# Nanobody contacts on a bacterial cystatin domain-containing protein

The starting design is a nanobody (VHH) that the prediction cannot place reliably on its target, a bacterial cystatin domain-containing protein. All structures and binding outcomes here are computed, and experiments could show something different.

Target sequence: MSNSTNLVGAFSPYTCKMSAEAEGAFKEAVDGLLGVTYSPVAVSQQVVAGMNYKFFCNTQAATRYPNNGAAIVSVYKPLKGAAHITHIQEV

Starting nanobody: EVQLVESGGGLVQPGGSLRLSCTTSTSISSLYYVGWYRQAPGKQRELVASINSKGRIAYADSMKGRFTISRDNARNTVFLEMNNLTTEDTAVYYCNALGFAADGRYRNYWGQGTQVTVSS

In silico complex, binder last:
Amino acid sequence: MSNSTNLVGAFSPYTCKMSAEAEGAFKEAVDGLLGVTYSPVAVSQQVVAGMNYKFFCNTQAATRYPNNGAAIVSVYKPLKGAAHITHIQEV
Amino acid sequence: EVQLVESGGGLVQPGGSLRLSCTTSTSISSLYYVGWYRQAPGKQRELVASINSKGRIAYADSMKGRFTISRDNARNTVFLEMNNLTTEDTAVYYCNALGFAADGRYRNYWGQGTQVTVSS
Repeated sequence: MSNSTNLVGAFSPYTCKMSAEAEGAFKEAVDGLLGVTYSPVAVSQQVVAGMNYKFFCNTQAATRYPNNGAAIVSVYKPLKGAAHITHIQEV
Repeated sequence: EVQLVESGGGLVQPGGSLRLSCTTSTSISSLYYVGWYRQAPGKQRELVASINSKGRIAYADSMKGRFTISRDNARNTVFLEMNNLTTEDTAVYYCNALGFAADGRYRNYWGQGTQVTVSS
């Protein structure tokens, strides 16, 4: 099955116990973001050709009046190549 | 505030090729990424390819080797070259970008979409 619109599996339940692989993918994906710090507290993942991650993150904007928030940061890590963000959804 | 305009869609026979263009209203070097998603009838929108501000490219593995993403920073344009098209590639193709907005938040921006139809 080569068509990625048919998701191979469901996303896992969120866990606060992030693997080294998930942490590495997150750090790689957020490299180059400016203005907001995303601090992941939980991750959900789905095996594809590579990995899809959803990181539940605390957020802190880099403004004069910092404002804590939450966002889900979606990351795709291909089998070969760099992880990158595919979507950010404020919660 | 960021506008994305797609062009290049149309009707093509199986085995054919198309080149899609996405022109942005702002410098693409100021966007975190620009990329292509597609949505076939009855399916969820899926990533096709993207290129980030550092030049890192991601493809959905099913498109690898047939589709090529590239950019022209001087013209604020991202291209998707699609080769060896099949009827399964029929979809609306959307340009998508992630950019940092003046309100201090990252925002997703979407184009209107361009239809690609692969039919004999």

Residues are numbered sequentially along each chain, not by an antibody scheme. Each candidate is made from, and compared with, the incumbent, meaning the best design so far.

## Along the target's H84–I88 strand

The first candidate carries Y33→Q in CDR1. With the starting pose uncertain, no contacts can be assigned to the tyrosine. The candidate is a better predicted binder and becomes the incumbent. Q33 rests against target H84 and hydrogen-bonds to the backbone of I85, so its amide may help locate the nanobody on this strand.

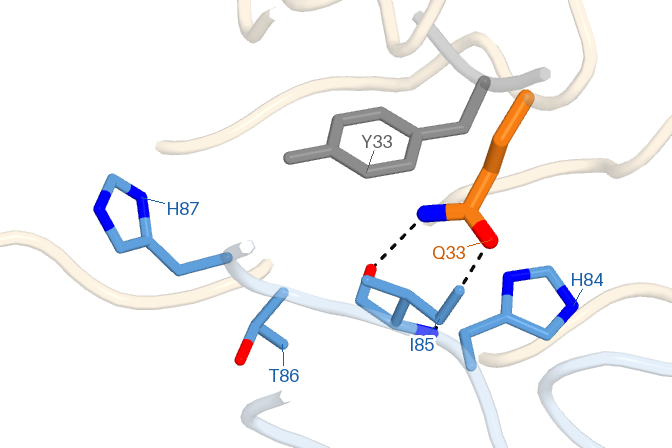
Y33→Q beside target H84 and I85, with the old side chain in gray, the new one in orange and target residues in blue. Only one of the repeated predictions is pictured each time, with dashes for its possible hydrogen bonds; the description keeps to bonds found in a majority of the models.

L98→I alters a CDR3 leucine that lies against target I85 and I88. The ranking is about the same, so leucine stays. I98 keeps I85 but loses I88, while binder Y32 picks up contact with I85. These hydrophobic changes may roughly cancel.

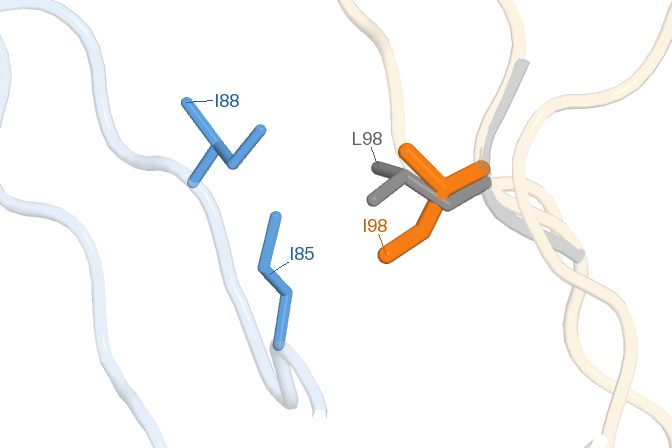
L98→I with target I85 and I88.

A58→N enlarges a CDR2 residue that touches target H84. This candidate ranks worse. The asparagine retains H84, contacts target A82 and bonds to its backbone, but binder Q33 and S50 lose their interactions with H84, and binder Y32 leaves target V30. Accommodating the larger side chain seems to disturb other contacts.

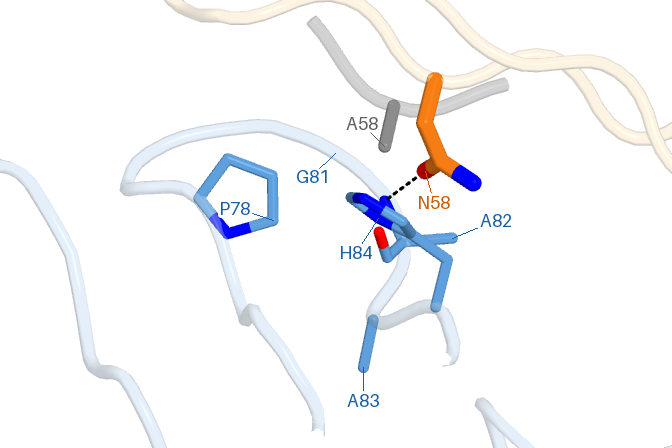
A58→N near target P78, A82 and H84.

In CDR3, N108→E replaces an asparagine that both touches and hydrogen-bonds to target H87. It comes out ahead in the prediction and is carried forward. Glutamate preserves both interactions and adds a hydrogen bond to the backbone of target I88. Its longer reach plausibly secures the strand, outweighing the contacts that binder K54 and Y106 lose with target G32 and I88, respectively.

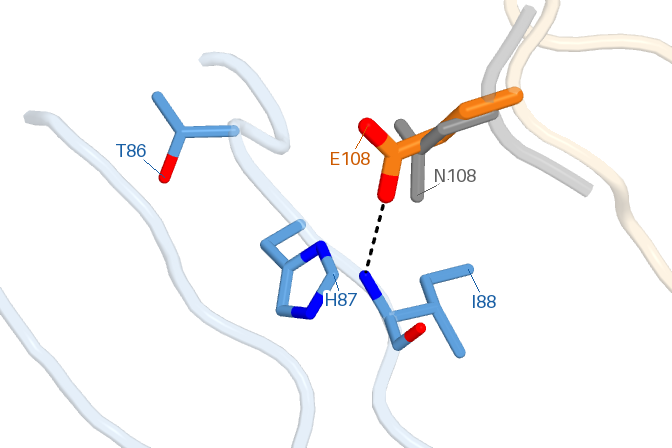
N108→E alongside target T86, H87 and I88.

## CDR2 and CDR3 around target D31–V36

G104→R/R105→K/Y106→F changes a stretch of CDR3. G104 only grazes target V36 and A61, R105 meets E90, and Y106 lies against L33, L34 and V36 while bonding to the L34 backbone. The result is a poorer predicted binder. The pose shifts: R104 reaches target T63, K105 scarcely meets E90, and F106 moves to I85 and I88. Binder Y32 also trades target V30 and D31 for I85. Losing the Y106 hydroxyl may release an anchor, though the mutations cannot be judged separately here.

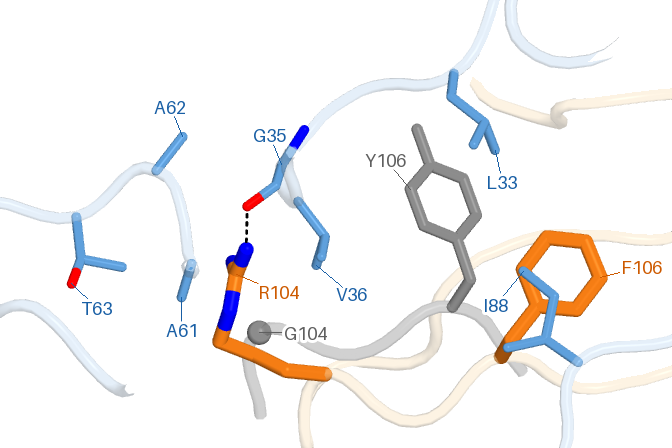
Y106→F and G104→R among target L33, V36, T63 and I88.

K54→D/F100→Y/E108→M spans CDR2 and CDR3. K54 forms a salt bridge with target D31, F100 covers G35 and V36, and E108 bonds to H87 and the I88 backbone. The combination comes out behind in the prediction. D54 puts a negative charge near target D31, Y100 keeps only G35, and M108 merely brushes the strand. Charge repulsion and lost hydrogen bonds are both plausible costs, despite new bonds from binder R56 to the backbone of target E28 and D31.

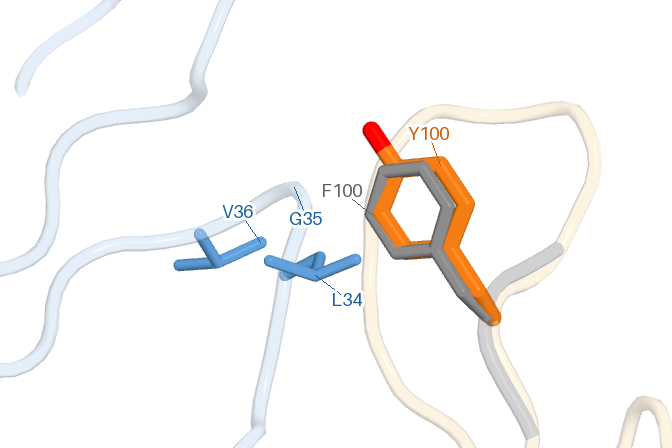
F100→Y beside target L34, G35 and V36.

## CDR1 at target A29–L33

Y32→P removes a CDR1 tyrosine that lies along target V30 through L33 and hydrogen-bonds to the backbone of A29 and D31. The prediction is essentially level, and the incumbent stands. Proline retains only the L33 contact; elsewhere, binder Q33 gains target I85 and binder L98 loses target I88. The contacts do not explain why so much can go at no evident cost.

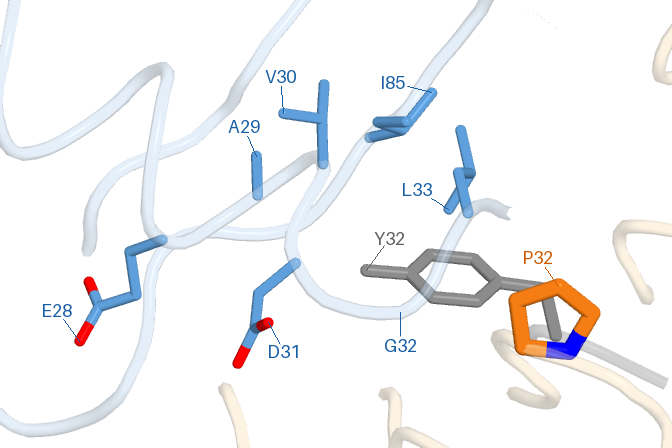
Y32→P with target E28 through L33 and I85.

Y32→R exchanges the same tyrosine, with its backbone bonds and V30–L33 contacts, for a flexible cation. It ranks worse. Arginine still bonds to the backbone of target A29 and D31 but otherwise rests only on L33. Since proline gives up the same packing without penalty, the positive charge is a likelier cause than the missing ring.

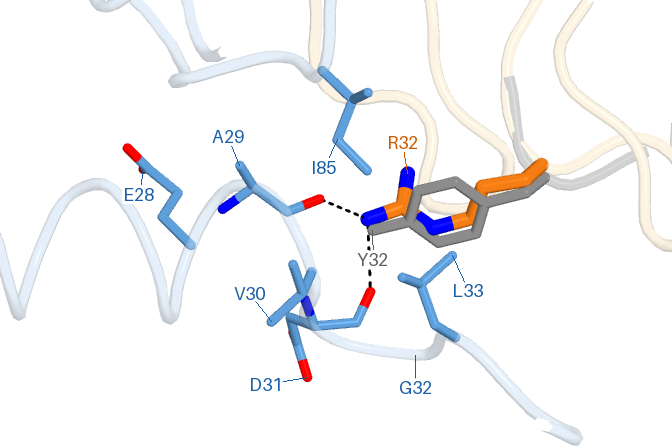
Y32→R near target A29, D31 and L33.

Y32→K/I51→F/F100→L alters that tyrosine again, together with CDR2's I51, which skims target H84, and F100, which sits on target G35 and V36. This is a far poorer predicted binder. K32 keeps the backbone bonds and contacts with V30 and L33, F51 has no lasting target contact, and L100 only grazes L34 and G35. Binder R56 gains a salt bridge to target E28 but loses its backbone bond to H84, and binder A58 leaves target P78. A cation at 32 may again hurt, and bulk at 51 may displace CDR2, but neither effect is isolated.

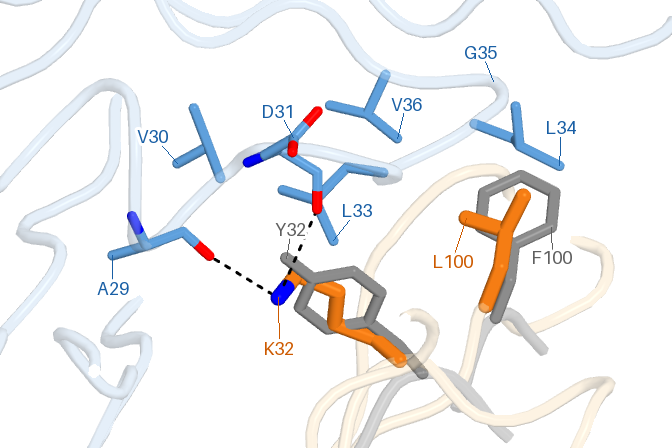
Y32→K and F100→L with target V30, D31, L33 and G35.

## CDR3 and the target's L33–Y38 and I88–E90 surfaces

F100→L/Y106→H replaces two aromatic residues: F100 over target G35 and V36, and Y106 against L33, L34 and V36, bonded to the L34 backbone. The pair ranks better and becomes the incumbent. L100 touches G35. H106 keeps the backbone bond, adds a hydrogen bond to target Y38, and nestles among L33, V36, Y38 and I88. A compact ring with two polar nitrogens plausibly suits this site, although leucine may share the credit.

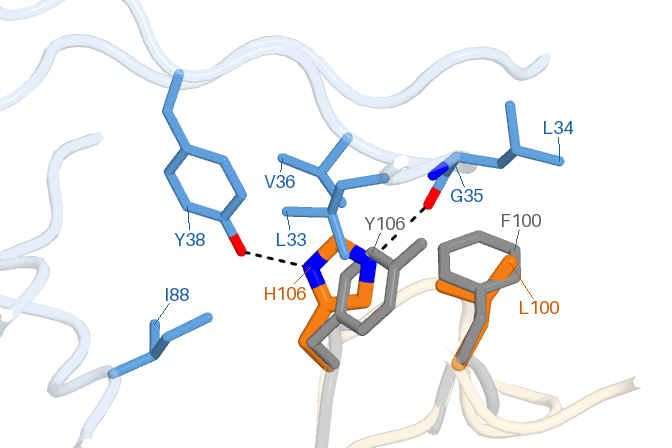
Y106→H and F100→L among target L33 through V36, Y38 and I88.

A102→Y puts a large ring at a CDR3 position with no persistent target contact. Predicted binding hardly changes, and the candidate is not adopted. Tyrosine finds no steady partner either, which probably explains the indifference.

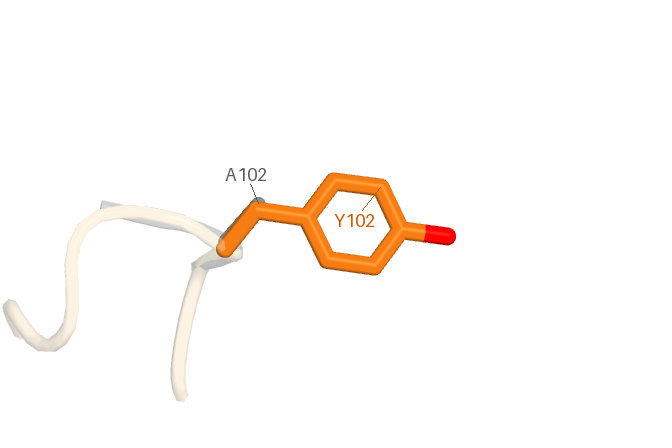
A102→Y, with no target residue near enough to show.

R105→K swaps the arginine that leans on target E90 and forms a salt bridge with it. The two designs rank about equally, so arginine remains. Lysine makes the same interactions, suggesting that either long, positive side chain serves.

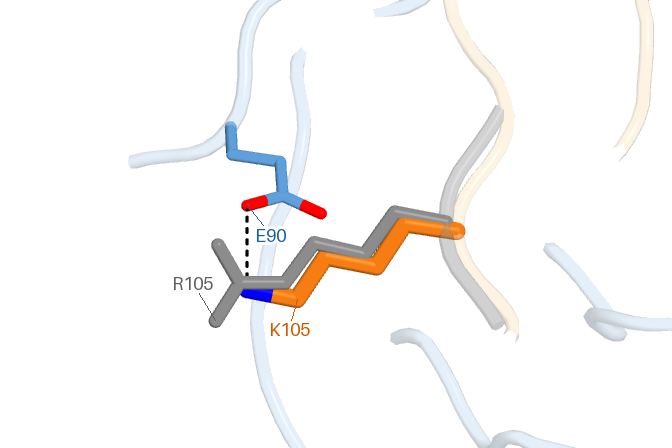
R105→K opposite target E90.

## Around target H84 and the edges of the interface

N52→D/A102→Y/D103→S changes a CDR2 asparagine that just reaches target H84, plus two CDR3 residues without stable target contacts. The candidate comes out ahead in the prediction, and all three mutations are kept. D52 now sits against H84, while Y102 and S103 remain unengaged. Binder Q33 gains contact with target I85, and binder R56 meets target D31 and bonds to its backbone. Aspartate may suit the neighboring histidine, and A102→Y alone is neutral, but D103→S or a joint effect could also contribute.

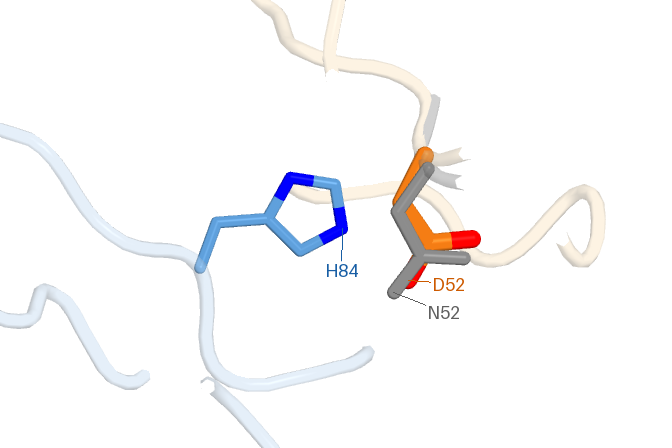
N52→D next to target H84.

Y32→F removes the hydroxyl from the CDR1 ring that spans target V30 through L33 and bonds to the A29 and D31 backbone. The ranking holds about steady, and tyrosine is retained. Phenylalanine keeps the packing without the hydrogen bonds. As with proline, those bonds appear dispensable.

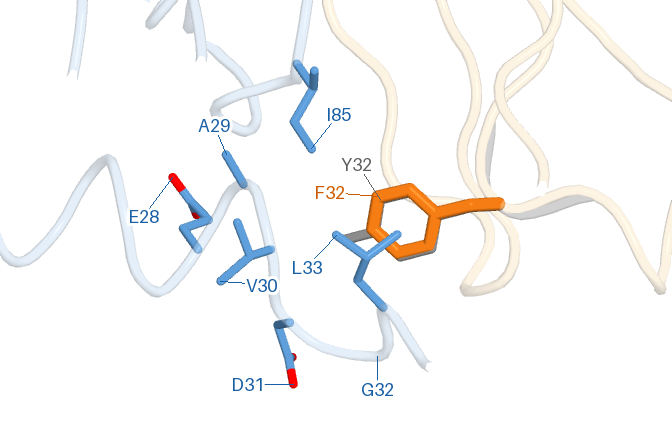
Y32→F along target A29 through L33.

A58→Y introduces a bulky ring where CDR2's alanine fits against target P78 and H84. It ranks far worse. Tyrosine keeps both contacts and adds target Y76, yet binder Y32 loses packing against target V30 and D31, and binder Q33 loses H84. The resemblance to A58→N suggests that larger residues here wedge CDR1 out of position.

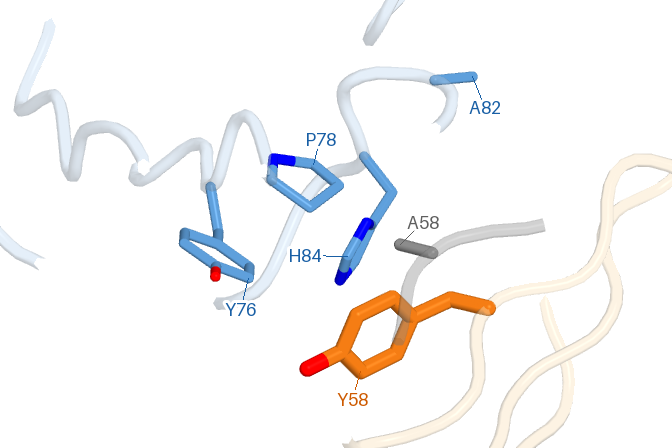
A58→Y among target Y76, P78, A82 and H84.

A101→S adds a hydroxyl to a CDR3 residue that makes no consistent contact with the target. The prediction is much the same, leaving the incumbent in place. Serine is equally unengaged, so the target probably offers it nothing to bond to.

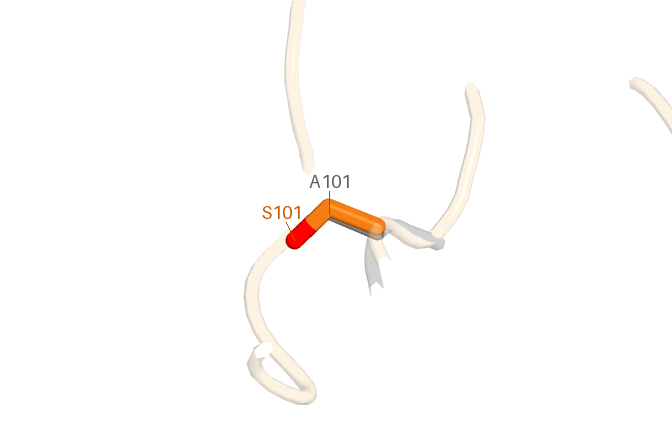
A101→S, with no target residue close enough to be drawn.

## The interface as a whole

The best design carries Y33→Q/N52→D/F100→L/A102→Y/D103→S/Y106→H/N108→E. It is a far better predicted binder than the start, and its interface is modelled with confidence.

Final nanobody: EVQLVESGGGLVQPGGSLRLSCTTSTSISSLYQVGWYRQAPGKQRELVASIDSKGRIAYADSMKGRFTISRDNARNTVFLEMNNLTTEDTAVYYCNALGLAYSGRHREYWGQGTQVTVSS

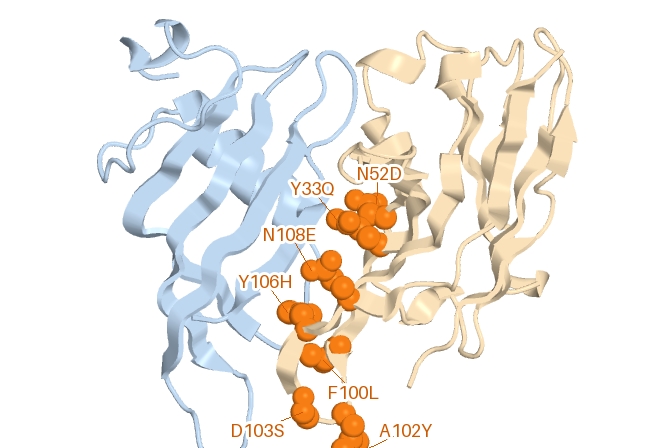
The final complex, with the target in pale blue, the binder in pale orange and side chains that differ from the start as orange spheres.

The predictions favor a binder that holds the target's H84–I88 strand with polar side chains able to reach its backbone. Glutamine at binder position 33 and glutamate at 108 have the clearest support, since each improves the ranking as a single mutation. Position 58 is best kept as a small alanine, 98 accepts leucine or isoleucine, and 105 accepts arginine or lysine opposite target E90.

Binder H106 near target Y38, L100 on G35 and D52 against H84 are favored only as parts of combinations. Binder K54 and R56 supply positive charge around target D31. Position 32 tolerates tyrosine, phenylalanine or proline, while the single mutations at 101 and 102 make little difference.

The predictions argue against larger residues at 58 and positive charge at 32. Less certainly, they also disfavor an acid facing target D31 and side chains unable to hydrogen-bond at 106 or 108.